User: Which surface does this nanobody cover on its target, a HigA-family addiction module antidote protein from an Acidobacteriota bacterium?

Target: MARLKPIHPGEILREEFMVPLHLNANKLALALHVPAPSIYEIVKEERGISAEMALRLGYVFGTTPDFWLNLQSEFDLRVVRNQKEAKVKNQVRPLEVHG

Starting nanobody: QVQLVESGGGSVQAGGSLRLSCAASGNTDSIKTMGWFRQAPGKEREGVAALYTYPLTTYYADSVKGRFTVSLDNAKNTVYLQMNSLKPEDTALYYCAAVNRYVPGGALDASQYGYWGQGTQVTVSA

Structure prediction before any mutation:
Amino acid sequence: MARLKPIHPGEILREEFMVPLHLNANKLALALHVPAPSIYEIVKEERGISAEMALRLGYVFGTTPDFWLNLQSEFDLRVVRNQKEAKVKNQVRPLEVHG
Amino acid sequence: QVQLVESGGGSVQAGGSLRLSCAASGNTDSIKTMGWFRQAPGKEREGVAALYTYPLTTYYADSVKGRFTVSLDNAKNTVYLQMNSLKPEDTALYYCAAVNRYVPGGALDASQYGYWGQGTQVTVSA
């Protein structure tokens, strides 16, 4: 069930951008003007993508910054769904909204 | 292998609308980028609109922004191009394309795509 496993933004950066473009973390960090450990932590899936990093990645790869931010937010939501969605659905009901 | 089949082309007067469809079949789970390209006689093929399938992210050529909308129906493995406010200069053979990776530098570079449809003709009369 590959679609049930959350996809960390670091996996996308590593497998879908860096590998095909023959970029290692040092080369990418130089292009982004950031310390190499920042890239290592993201590609090891130990750190998420901040707004500033999303901006830098958007420029270097010609995506948008929103692409990277959306990857991060969808990952975070998928993790929470996998852990807690059944509990949340049992506890929380839609508000009755009076127009 | 991925097969792409376009439909929805035709003739329309300037100011009119058309919606193109591109149905994908085969190993579609691996597709990361899909796009619409067009080629008028005597011109080079140019990117029109494209998207990444996940997360859904869209790109448009400047000449079509505000008039064209690309969208994806994952349940049907189908990409659409809604074309509004059509102009005679939009007359072209329109191609659907796909590739199994994210296309860097924006998704409108035809040389980055590996799968192509046969094309559908759009003709816009004055």

Expert: It covers a mostly helical patch, with the target's F17, L21, F61, F67 and L71 bordered by E16, E74 and the loop around G62 and T63. All structures and outcomes here are computed, and none has been checked by experiment. Numbering runs sequentially along each chain, without an antibody scheme.

User: What does P104M do in the nanobody's CDR3, where proline rests on the target's L21?

Expert: It is predicted to be advantageous, and this variant becomes the parent. Methionine keeps L21 and adds F17 and F61, probably because its flexible chain reaches further across these nonpolar residues. The binder's T57 also gains a hydrogen bond to the target's N70.

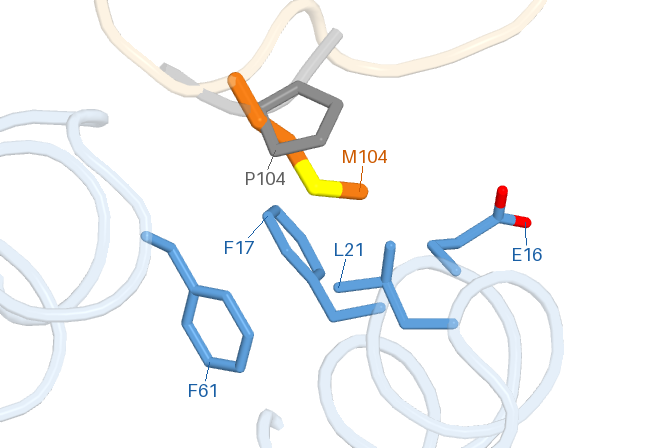
P104M near target E16, F17, L21 and F61, with the old side chain gray, the new one orange and target residues blue. Each close-up shows one of several predicted models, with close polar atoms joined by dashes; the discussion ignores those that don't recur across predictions.

User: In CDR2, Y52 lies against the target's T63 and F67. What about Y52S?

Expert: That is computed to be strongly unfavorable. No reliable binding pose emerges, perhaps because serine is too small to replace the ring.

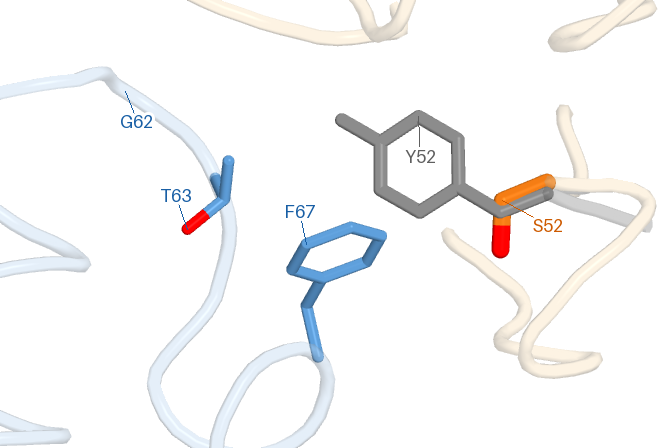
Y52S with target G62, T63 and F67.

User: And Y52R, putting a longer side chain at that T63 and F67 contact?

Expert: It is a far poorer predicted binder, again without a convincing pose. Length alone seems insufficient, and a charge may suit F67 badly.

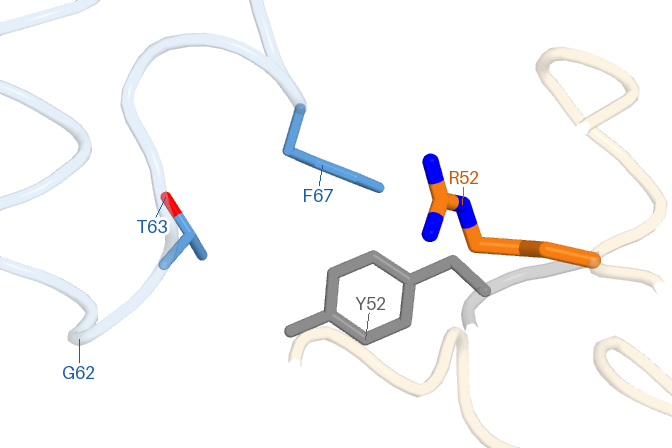
Y52R beside target G62, T63 and F67.

User: CDR2's L56 only grazes the target's N70. How does L56G fare?

Expert: The change is predicted to be advantageous and is carried forward. Glycine makes no lasting contact, but the neighboring T57 now packs against the target's D66. The binder loses the K32 salt bridge to E16 and the G106 backbone hydrogen bond to G62. Glycine may let the loop settle differently, though these contacts do not clearly explain the gain.

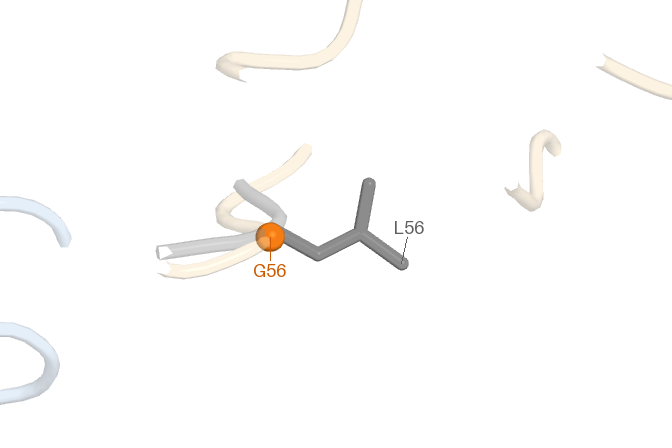
L56G, with no target residue close enough to draw.

User: What about G105W with A107L in CDR3? G105 hydrogen-bonds to the target's F61, backbone to backbone, while A107 has no stable contact.

Expert: Together they give a better predicted binder, which becomes the parent. W105 packs against V60, F61 and G62, hydrogen-bonds to the V60 backbone, and makes backbone-to-backbone bonds with F61 and G62. L107 just brushes T64. The contacts suggest tryptophan contributes more, but the pairing leaves the credit uncertain.

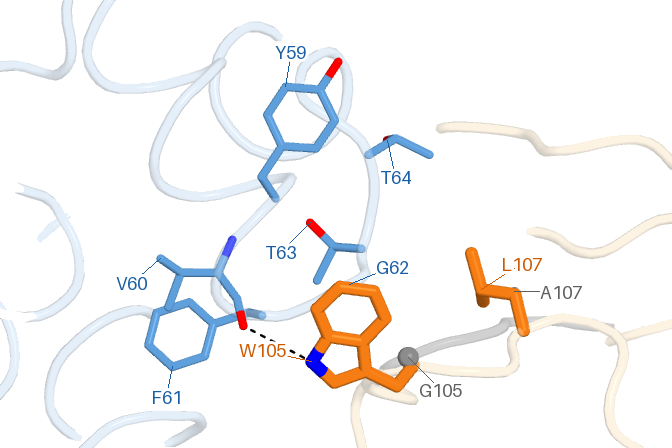
G105W and A107L with target Y59, V60, F61, G62, T63 and T64.

User: Does Y52W work, with a different aromatic facing the target's T63 and F67?

Expert: It is predicted to be severely damaging, and the pose becomes uncertain. With serine and arginine also faring badly, this spot probably needs something close to tyrosine's size and shape.

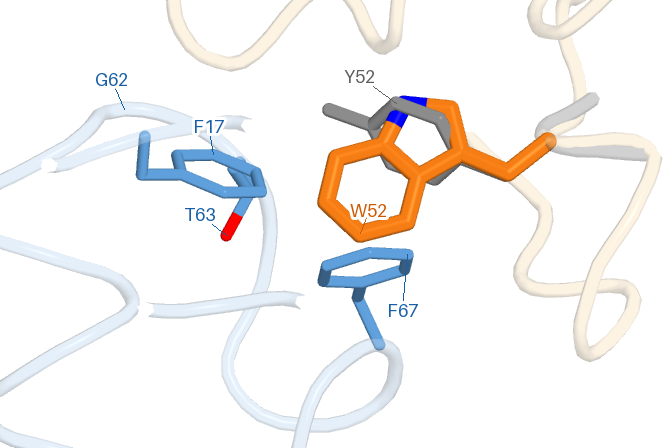
Y52W laid onto the parent's pose, with target F17, G62, T63 and F67.

User: W105 packs and hydrogen-bonds along the target's V60 to G62. What happens with W105E?

Expert: The result is computed to be unfavorable. Glutamate retains only packing on G62, and the hydrogen bonds disappear. It lacks both the broad ring and the NH donor, which likely suit this stretch.

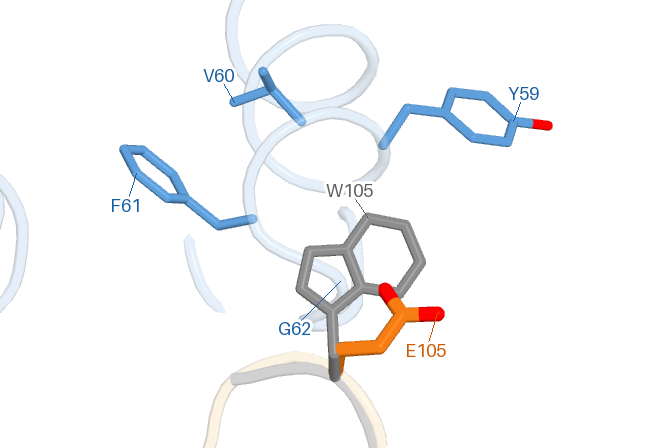
W105E with target Y59, V60, F61 and G62.

User: And M104L, where methionine touches the target's F17, L21 and F61?

Expert: This variant is a poorer predicted binder than the parent. Leucine holds both phenylalanines but loses L21, suggesting that a shorter, branched chain cannot span the patch.

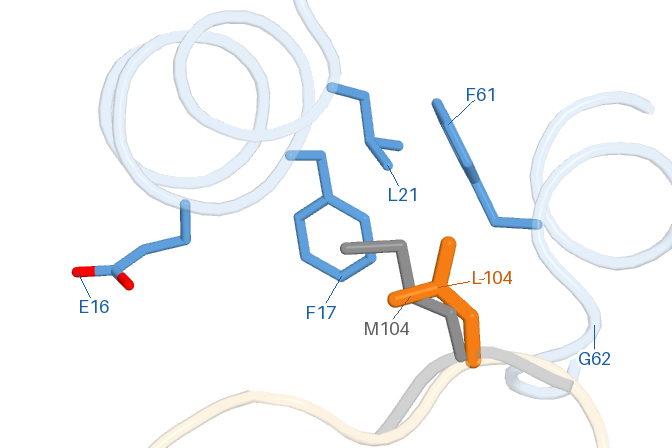
M104L among target E16, F17, L21, F61 and G62.

User: CDR2's P55 sits on the target's F67, N70 and L71. What does P55L do?

Expert: It is predicted to be damaging. Leucine keeps N70 and L71 but trades F67 for E74, while the binder's Y54 loses E74 and R78. Proline's compact, rigid ring may help position its neighbor.

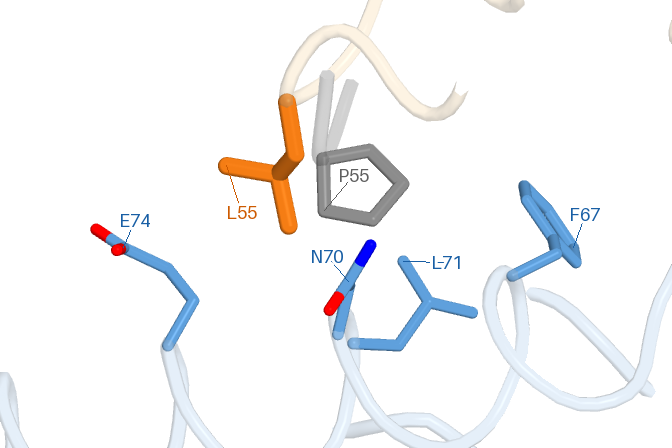
P55L with target F67, N70, L71 and E74.

User: In the parent, Y54 spans the target's I7, L71, E74 and R78. How about Y54G?

Expert: The computed effect is highly unfavorable, with no dependable pose. Removing the side chain presumably gives up broad packing and may loosen the loop too.

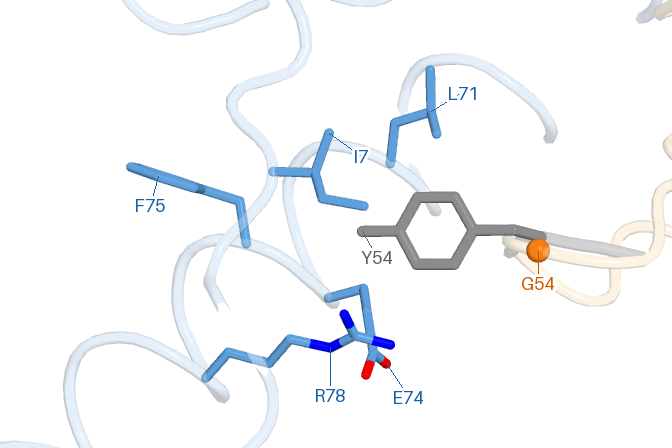
Y54G laid onto the parent's pose, with target I7, L71, E74, F75 and R78.

User: What if CDR3 takes Y102S and M104S together? Y102 touches the target's E16, F17 and F67, and M104 touches F17, L21 and F61.

Expert: That makes a much poorer predicted binder, which cannot be placed with confidence. Small polar serines probably leave the nonpolar patch uncovered, though their separate effects are unknown.

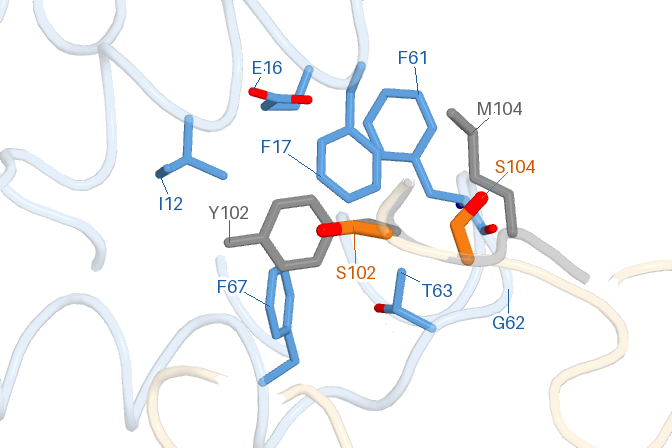
Y102S and M104S laid onto the parent's pose, with target I12, E16, F17, F61, G62, T63 and F67.

User: How does Y54T compare with tyrosine's packing on the target's I7, L71, E74 and R78?

Expert: It is computed to be unfavorable. Threonine only skims F67, L71 and E74, and appears too short to reach I7 or R78.

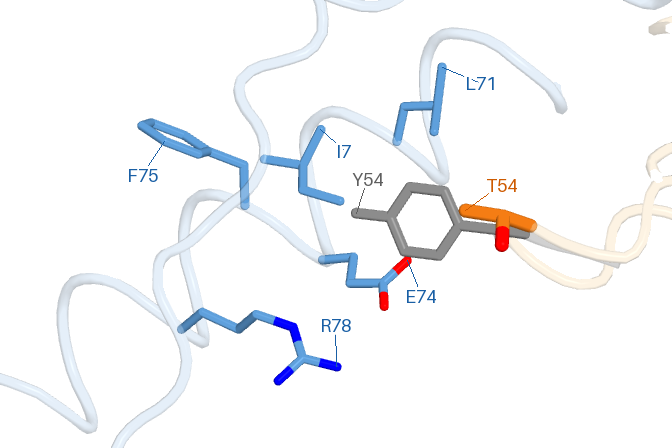
Y54T with target I7, L71, E74, F75 and R78.

User: What about Y52H with Y102S? Both tyrosines contact the target's F67, with Y52 also on T63 and Y102 on E16 and F17.

Expert: The pair is predicted to be very damaging, and no trustworthy pose remains. Losing both tyrosines around F67 is a plausible cause, but neither change can be blamed individually.

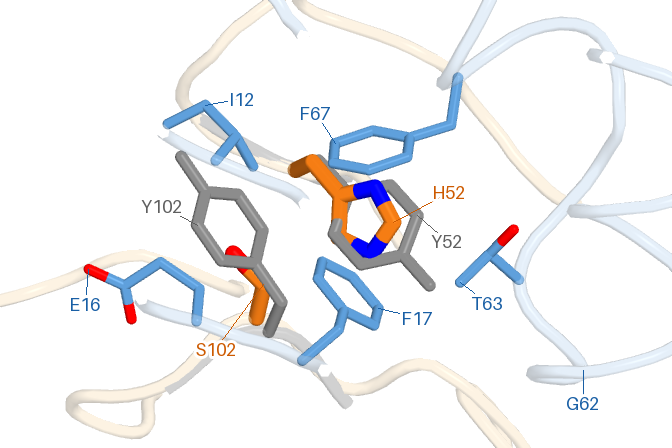
Y52H and Y102S laid onto the parent's pose, with target I12, E16, F17, G62, T63 and F67.

User: And Y54W with Y102H, putting other rings where Y54 meets the target's I7, L71, E74 and R78, and Y102 meets E16, F17 and F67?

Expert: This is a poorer predicted binder. H102 keeps the same partners, whereas W54 retains only E74. That points toward a misfit at 54, although neither change is isolated.

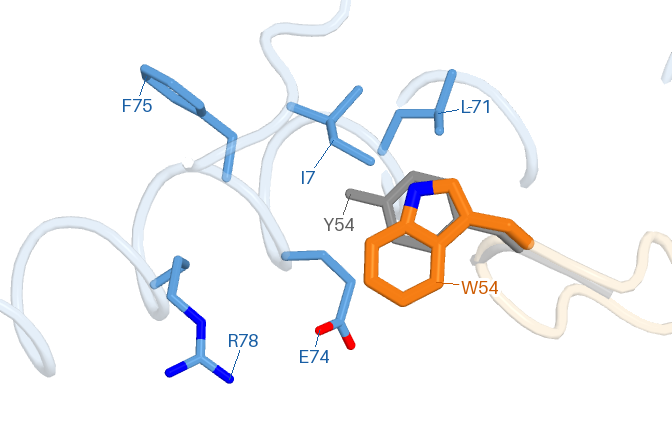
Y54W with target I7, L71, E74, F75 and R78.

User: What does Y54N do to that contact with the target's I7, L71, E74 and R78?

Expert: The change is predicted to be damaging. Asparagine makes only glancing contact with F67 and L71, so a small polar group seems unable to stand in for the ring.

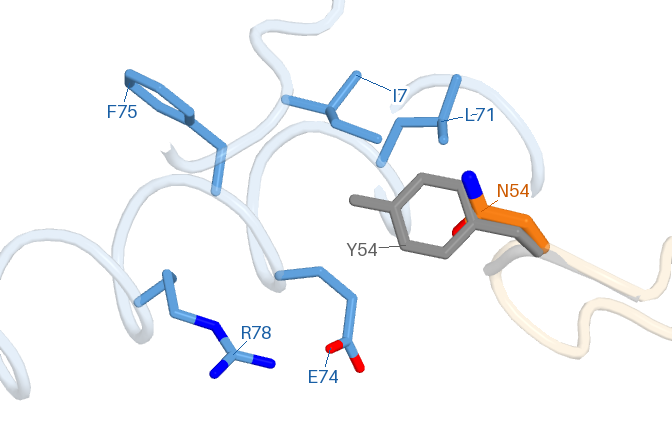
Y54N beside target I7, L71, E74, F75 and R78.

User: And Y54V, offering those same four target residues a nonpolar side chain?

Expert: Valine is also computed to be unfavorable. Like threonine, it just brushes F67, L71 and E74. Taken together, the replacements suggest that tyrosine's reach and shape matter more than polarity alone.

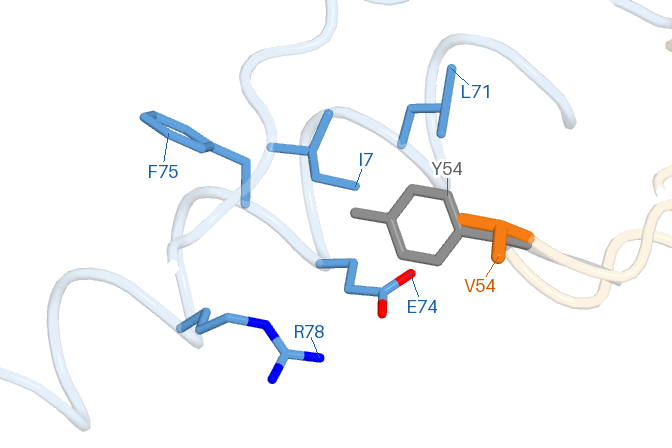
Y54V near target I7, L71, E74, F75 and R78.

User: Which design comes out best overall?

Expert: The parent carrying L56G, P104M, G105W and A107L. It is a far better predicted binder than the starting nanobody, with a confidently modelled interface.

Its sequence: QVQLVESGGGSVQAGGSLRLSCAASGNTDSIKTMGWFRQAPGKEREGVAALYTYPGTTYYADSVKGRFTVSLDNAKNTVYLQMNSLKPEDTALYYCAAVNRYVMWGLLDASQYGYWGQGTQVTVSA

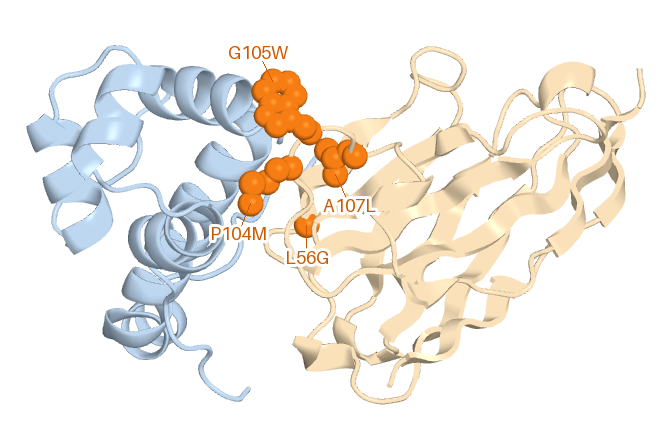
The whole final complex, with the target pale blue, the binder pale orange and the side chains that differ from the start as orange spheres.

User: So what does this target want from a binder?

Expert: The predictions favor snug aromatic and nonpolar packing from CDR2 and CDR3. In CDR2, that means Y52 against the target's T63 and F67, Y54 stretching across I7, L71, E74 and R78, and a compact P55 on F67, N70 and L71. Glycine is preferred to leucine at 56, beside T57 and its hydrogen bond to N70.

In CDR3, they favor a ring at 102 over the target's E16, F17 and F67, a flexible methionine at 104 spanning F17, L21 and F61, and tryptophan at 105 along V60 to G62. The value of L107 alone is unresolved.

They argue against shrinking these side chains, putting a charge at 52 or 105, using leucine at 55 or 104, or assuming that tryptophan can replace tyrosine.